# A helical minibinder meets a bacterial UPF0102 protein

We begin with a 90-residue minibinder whose four helices rest against a helix and the neighbouring loops of its target, the bacterial UPF0102 protein UW68_C0042G0005.

Here is the starting design: MTTREELLALARKMYAAGGEANGNDPPTDDEDARIVDGLERMSDARLEAQAADLRRDAEEDEEEQPLWAAALRLWADLIEAFLEAKRAEQ

And here is the target: MKKDNKVTGNRGEMLAVEYLQKKGYKIEERNFRTRFGELDIVCWDGQILVFVEVKTKIGHDFGDPEEMVDKRKLSQVKRMGEAYLQSTYKDTPCRVDVVAVVLEKNGDVERLEHYEAVY

The two are predicted to dock like this:
């Protein structure tokens, strides 16, 4: 059960990366650790640095994936992104996005939604 | 203590509070130094806006996330200390 959740999360993040790359984003970091926590994906949308929080669920277990992302988590992601900018000496426009991935039990993607500029 | 030492002390406290709020390890010297050194690469206007935003979020987070709010206030303190030191040099 817990091993399946880790595999599900890893699968969701891989799918999010593939989606973002096909959309033309350039991936900068994956699973970047800070003292505030972990940034799932750091990528470029042109000259805008984007911090992406990935939420993954199996379709029948919870409500819509966007309902699982609370204000506290988005605030943490925003601040981790700002620390990233300061620590890597970047002074560039940035934003926080969410990619919500809904998987079927067999691991196939049921739905993927990309919510831009949620913070 | 020198101005840089004061900024590093604030950064260390900031990361310690934020890390504890999120269940993460205490900061290393490297992470403290990098965030302090990064302040010089940001415009004063962006830093002033960031400090104000940090304090606003800290006020909103105080009741439910007091350690996180403390980290945000320390970050604003760090930014304001840097800006004050920079103005004193001019």
């Amino acid at each position: 059960m817990k091993k399946d959740n880790k595999v599900t999360g890893n699968r969701g993040e891989m799918l999010a990366v593939e989606y973002l790359q096909k959309k033309g984003y350039k991936i900068e970091e994956r699973n970047f650790r800070t003292r505030f926590g972990e940034l799932d994906i750091v990528c470029w949308d042109g000259q805008i640095l984007v911090f992406v929080e990935v939420k993954t669920k199996i379709g029948h277990d919870f409500g819509d994936p966007e309902e699982m992302v609370d204000k506290r988590k988005l605030s943490q992601v925003k601040r981790m992104g700002e620390a990233y900018l300061q620590s890597t000496y970047k002074d560039t426009p940035c934003r926080v996005d969410v990619v919500a991935v809904v998987l079927e039990k067999n691991g196939d993607v049921e739905r993927l939604e990309h919510y831009e500029a949620v913070y | 203590m020198t101005t840089r030492e004061e900024l590093l002390a604030l950064a260390r406290k900031m990361y310690a509070a934020g890390g504890e709020a999120n269940g993460n390890d205490p900061p290393t010297d490297d992470e403290d130094a990098r965030i302090v050194d990064g302040l010089e690469r940001m415009s004063d206007a962006r830093l002033e806006a960031q400090a104000a935003d940090l304090r606003r979020d800290a006020e909103e987070d105080e009741e439910e996330q007091p350690l996180w709010a403390a980290a945000l206030r320390l970050w604003a303190d760090l930014i304001e200390a840097f800006l004050e030191a920079k103005r004193a040099e001019q």

Binder helix 1 meets the target loop bearing Arg35 and Phe36, while helix 2 lies against target Gln86, Ser87 and Tyr89. Helix 3 offers acidic side chains to target Lys78 and Arg79, and helix 4 lays Trp68 and Trp75 across target Phe36 and Arg79.

All our structures and binding effects are computed predictions, with nothing measured in a laboratory. Each candidate is made from the best design so far, which we call the template.

## 1. D37E

Asp37, in binder helix 2, rests against target Tyr89. The D37E variant is expected to show binding on par with the template. The longer acid adds a hydrogen bond to that tyrosine, perhaps worth little in competition with water. We keep the aspartate.

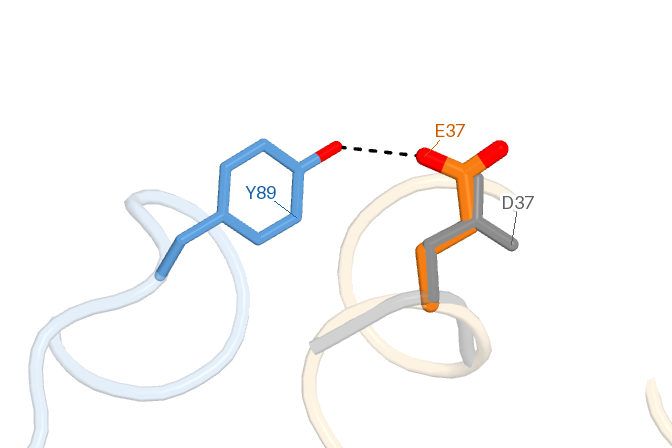
D37E beside target Tyr89, with the old side chain gray, the new one orange and the target blue. Here and below, any dashes link polar atoms that lie close in one sampled model; the discussion ignores those that don't recur across predictions.

## 2. M14F + R34Q

Met14, in binder helix 1, touches target Phe36, and Arg34, in helix 2, touches target Ser87. Introduced into the binder, M14F + R34Q gives a predicted affinity that is severely compromised. The complex cannot be modelled reliably, so we have no contacts to interpret and cannot divide the blame.

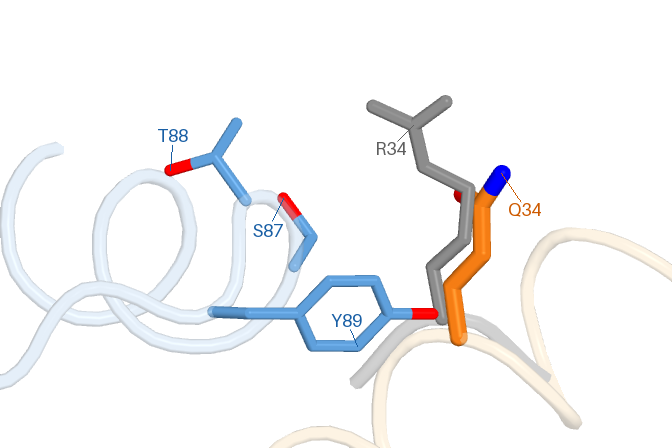
The R34Q change, with target Ser87, Thr88 and Tyr89.

## 3. P26E

Pro26, in the loop after binder helix 1, only grazes target Arg35. One would expect the P26E variant to bind more tightly than the template. Glutamate hardly reaches that arginine either, but binder Tyr15 and Glu31 gain contact with target Thr34. A freer loop or a longer-range charge attraction may be responsible. This candidate becomes the template.

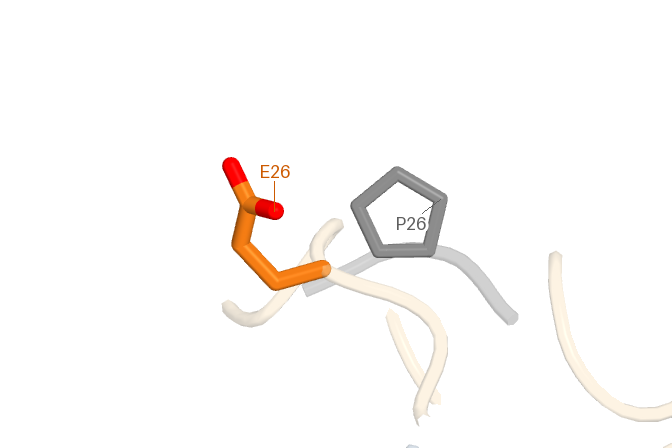
P26E, with the old binder overlaid on the new pose and no target residue near enough to draw.

## 4. E31V

Glu31, in binder helix 2, touches target Thr34 and holds Arg35 through a salt bridge and a hydrogen bond to its backbone. The E31V variant is predicted to show weaker binding than the template. Valine merely brushes target Ser87, and its hydrocarbon side chain can replace neither polar link, which is the likely cost. Glu31 stays.

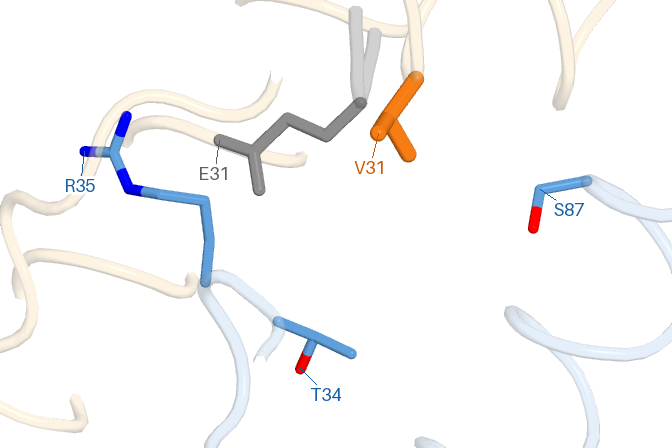
E31V, with target Thr34, Arg35 and Ser87.

## 5. E64Q

Glu64, in binder helix 3, forms a salt bridge with target Arg72. Introducing E64Q gives a computed affinity that is conserved. The neutral amide finds no lasting partner, suggesting that this bridge contributes little. The template stands.

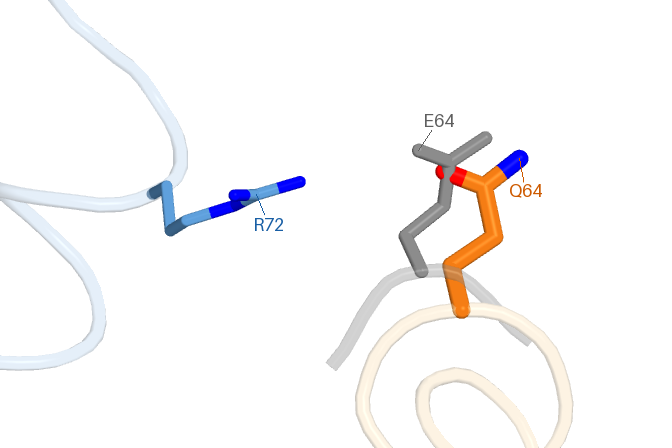
E64Q, with target Arg72.

## 6. E26D + M42T

Both positions lie in binder loops: Glu26 skims target Arg35, and Met42 leans on target Gln86. One would expect this variant to bind about as tightly as the template. Aspartate keeps the charge and the marginal contact, while threonine scarcely reaches Gln86. The longer side chains seem dispensable in this pairing, but we adopt neither change.

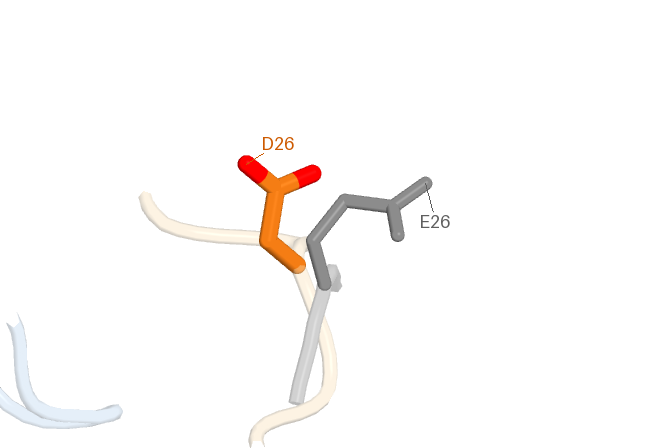
The E26D change, with no target residue within drawing distance.

## 7. D57A

Asp57, in binder helix 3, pairs its charge with target Arg79. The D57A variant is expected to bind on par with the template. Alanine gives up the salt bridge, while binder Asn22 and Leu39 gain contact with target Phe36 and Gln86, respectively. Perhaps these compensate, or the bridge is worth little. Asp57 remains.

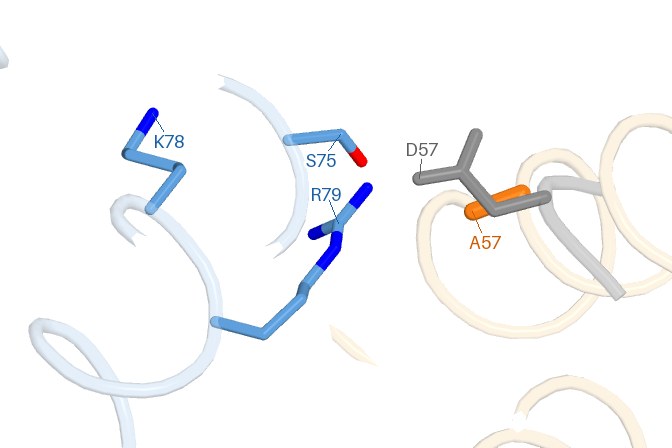
D57A, with target Ser75, Lys78 and Arg79.

## 8. R46Q + Q65V

Arg46, in binder helix 3, makes a salt bridge with target Asp91, and Gln65, in the following loop, touches target Arg72. Together, R46Q + Q65V gives a modelled affinity that is compromised. Valine preserves the Arg72 contact, but glutamine nearly lets go of Asp91. We might suspect the lost bridge, although neither change is tested alone.

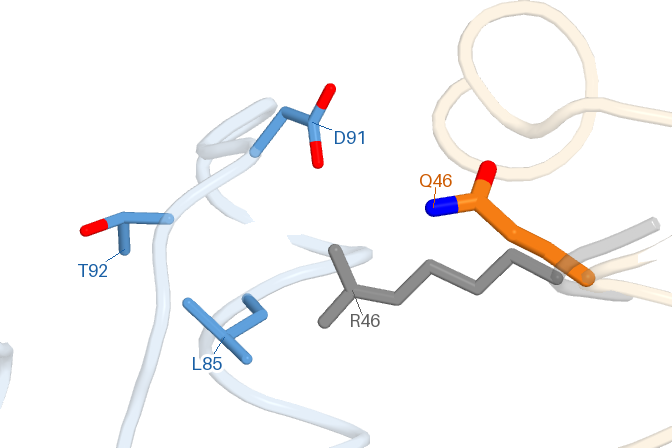
The R46Q change, with target Leu85, Asp91 and Thr92.

## 9. D53Q + D57Y

Binder Asp53, in helix 3, forms salt bridges with target Lys78 and Arg79, despite sitting near target Glu82. Binder Asp57 also pairs with Arg79. One would expect the double variant to bind far more weakly than the template. Gln53 has no stable contact, and Tyr57 simply lies against Arg79. Since alanine is tolerated at 57, the trouble may be losing Asp53, removing both charges at once, or adding the ring's bulk.

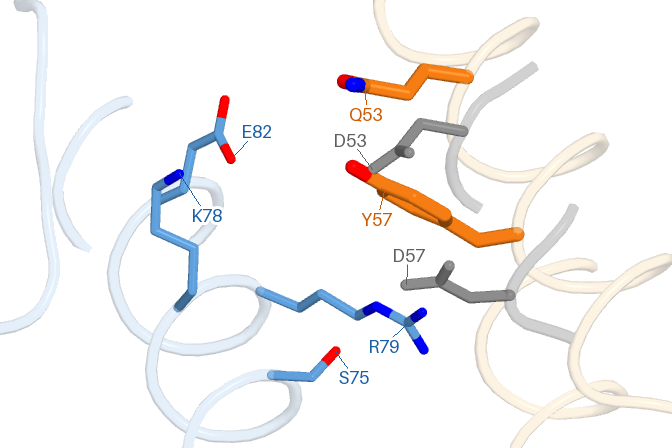
D53Q + D57Y, with target Ser75, Lys78, Arg79 and Glu82.

## 10. M14Q

We return to binder Met14, against the ring of target Phe36. The M14Q variant is predicted to show much weaker binding than the template. Glutamine hydrogen-bonds to target Arg35 instead, and binder Tyr15 also loses its contact with Phe36. A new polar link appears to be a poor trade for hydrophobic cover here.

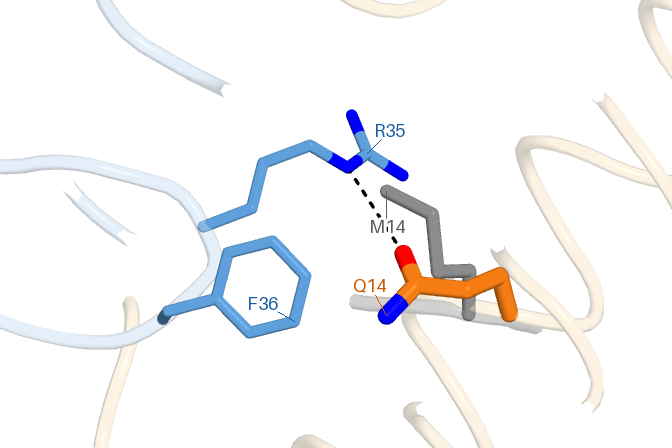
M14Q, with target Arg35 and Phe36.

## 11. G18H

Gly18, in binder helix 1, makes only glancing contact with target Arg35 and Phe36. Introduced into the binder, G18H gives a predicted affinity that is reduced. Histidine touches Phe36 and hydrogen-bonds to the backbone of both residues, but binder Asn22 loses its own bonds to that backbone. The newcomer seems to displace a better-placed partner.

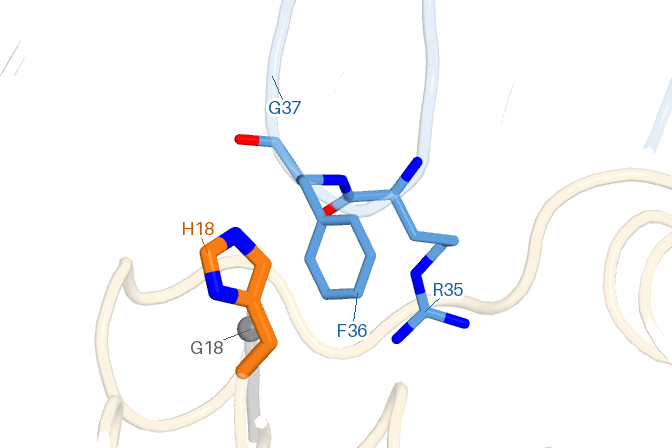
G18H, with target Arg35, Phe36 and Gly37.

## 12. I35T + E64I

Ile35, in binder helix 2, sits against target Ala83 and Gln86, while binder Glu64 pairs with target Arg72. One would expect this variant to bind more tightly than the template. Yet Thr35 only brushes the target, and Ile64 has no persistent partner, so their own contacts do not explain the gain. Binder Asn22, Arg34 and Leu39 now reach target Gln76, Tyr89 and Gln86, respectively, which may reflect better seating. Both changes enter the template and share the credit.

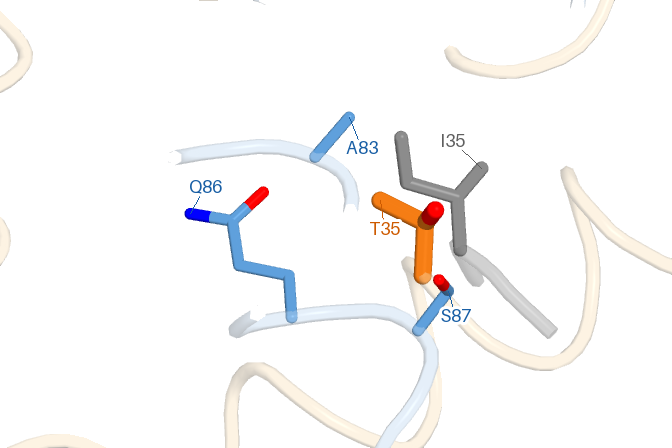
The I35T change, with target Ala83, Gln86 and Ser87.

## 13. M14I

In this template, binder Met14 touches target Phe36 only lightly. The M14I variant is predicted to show far weaker binding. Isoleucine presses on target Arg35 and Phe36, but binder Tyr15 again loses Phe36. Hydrophobicity alone seems insufficient, and methionine's flexible, unbranched shape may be what lets its neighbour settle.

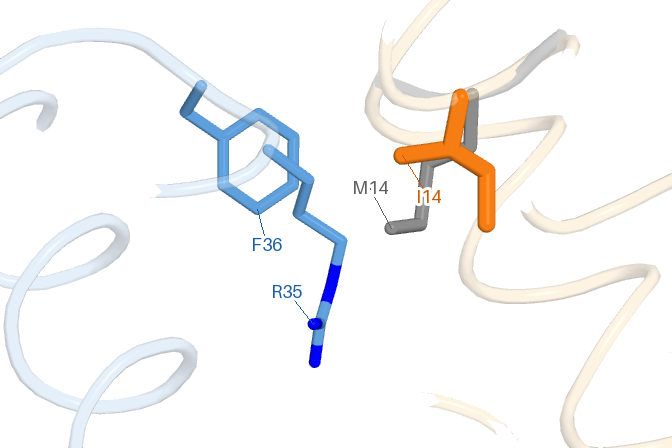
M14I, with target Arg35 and Phe36 and the old binder overlaid on the new pose.

## 14. M14Y + G38L

Binder Met14 grazes target Phe36, and Gly38, in binder helix 2, just reaches target Gln86 and Tyr89. Introducing M14Y + G38L gives a computed affinity that is badly compromised. No trustworthy arrangement of the complex emerges. Both side chains grow, so crowding is plausible, but we cannot say where.

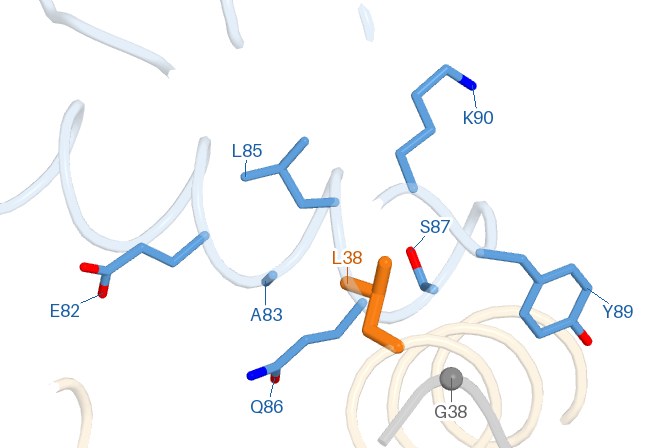
The G38L change, with the variant overlaid on the earlier pose beside target Glu82, Ala83, Leu85, Gln86, Ser87, Tyr89 and Lys90.

## 15. D53F

Now binder Asp53, partner to target Lys78 and Arg79, changes alone. One would expect the D53F variant to bind far more weakly than the template. The ring only skims those residues and target Tyr119. As with the candidate containing D53Q, the salt bridges vanish, suggesting that their attraction outweighs any repulsion from target Glu82.

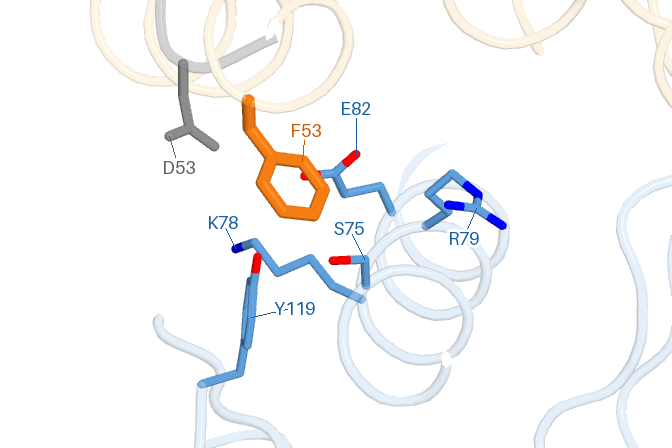
D53F, with target Ser75, Lys78, Arg79, Glu82 and Tyr119.

## 16. D57N + Q65R

Binder Asp57 currently pairs with target Arg79 and hydrogen-bonds to Tyr119, while binder Gln65 hydrogen-bonds to target Arg72. This variant is expected to show binding on par with the template. Asparagine hydrogen-bonds to target Ser75 and Arg79, and the new arginine just brushes target Gln76. The charge at 57 again looks optional, and the template is unchanged.

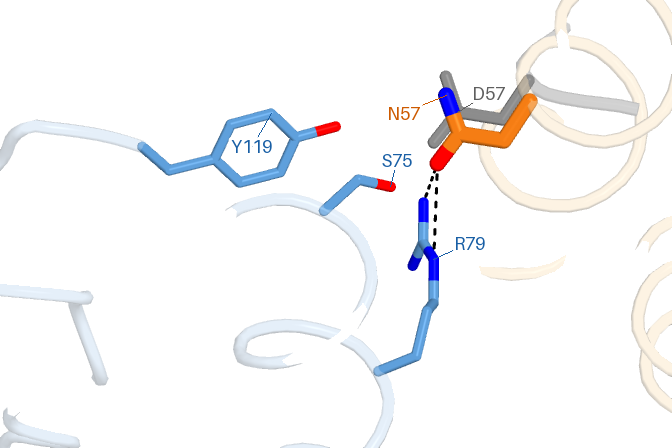
The D57N change, with target Ser75, Arg79 and Tyr119.

## 17. W75Y

Trp75, in binder helix 4, spreads over target Phe36, Arg79, Glu82, Ala83 and Gln86, hydrogen-bonding to Gln86. Introduced into the binder, W75Y gives a predicted affinity that is improved. Tyrosine gives up Arg79 and Glu82, keeps the rest, and adds a hydrogen bond to the Ala83 backbone. Binder Gly19 also gains a backbone-to-backbone hydrogen bond with target Arg35. A smaller ring tipped with a hydroxyl may allow a snugger fit, and we keep it.

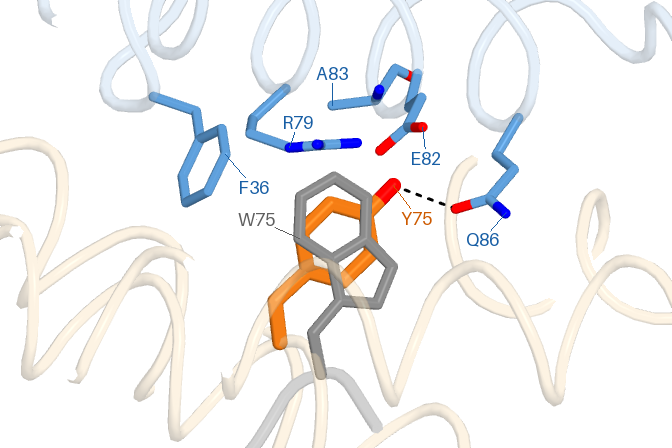
W75Y, with target Phe36, Arg79, Glu82, Ala83 and Gln86.

## What this target wants

Our best design carries P26E + I35T + E64I + W75Y. It is predicted to bind far better than the start, through a confidently modelled interface.

Here is its sequence: MTTREELLALARKMYAAGGEANGNDEPTDDEDARTVDGLERMSDARLEAQAADLRRDAEEDEEIQPLWAAALRLYADLIEAFLEAKRAEQ

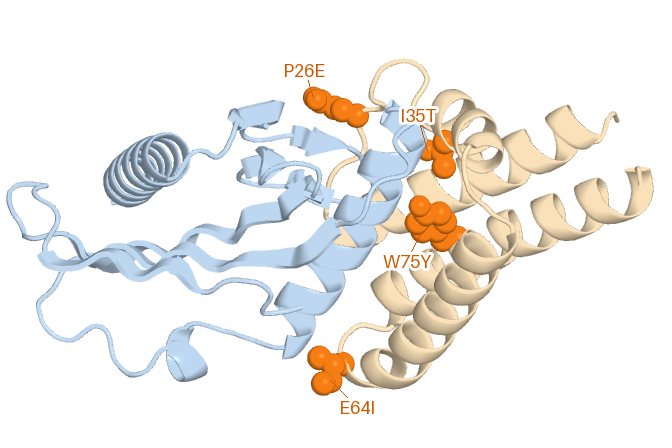
The final complex, with the target pale blue, the binder pale orange and the side chains of P26E + I35T + E64I + W75Y as orange spheres.

The predictions favor surrounding target Phe36 with a flexible methionine at binder position 14 and aromatic rings at 15, 68 and 75. At 75 they prefer tyrosine, which also hydrogen-bonds to the target helix. Glycine at 18 appears to leave binder Asn22 room to grip the target loop's backbone.

Around that centre, they favor binder Glu31 opposite target Arg35, an acid at 26, and probably Arg46 opposite target Asp91. They also favor binder Asp53 near target Lys78 and Arg79, although those salt bridges are absent from the final model. Binder Thr35 and Ile64 are supported only as a pair, and the charge at either 57 or 64 seems expendable.

What the predictions discourage is replacing binder Met14, putting a bulky residue at 18, or removing the acids at 31 and 53. Beside target Phe36 especially, a new contact seems a poor bargain when it costs a neighbour its own.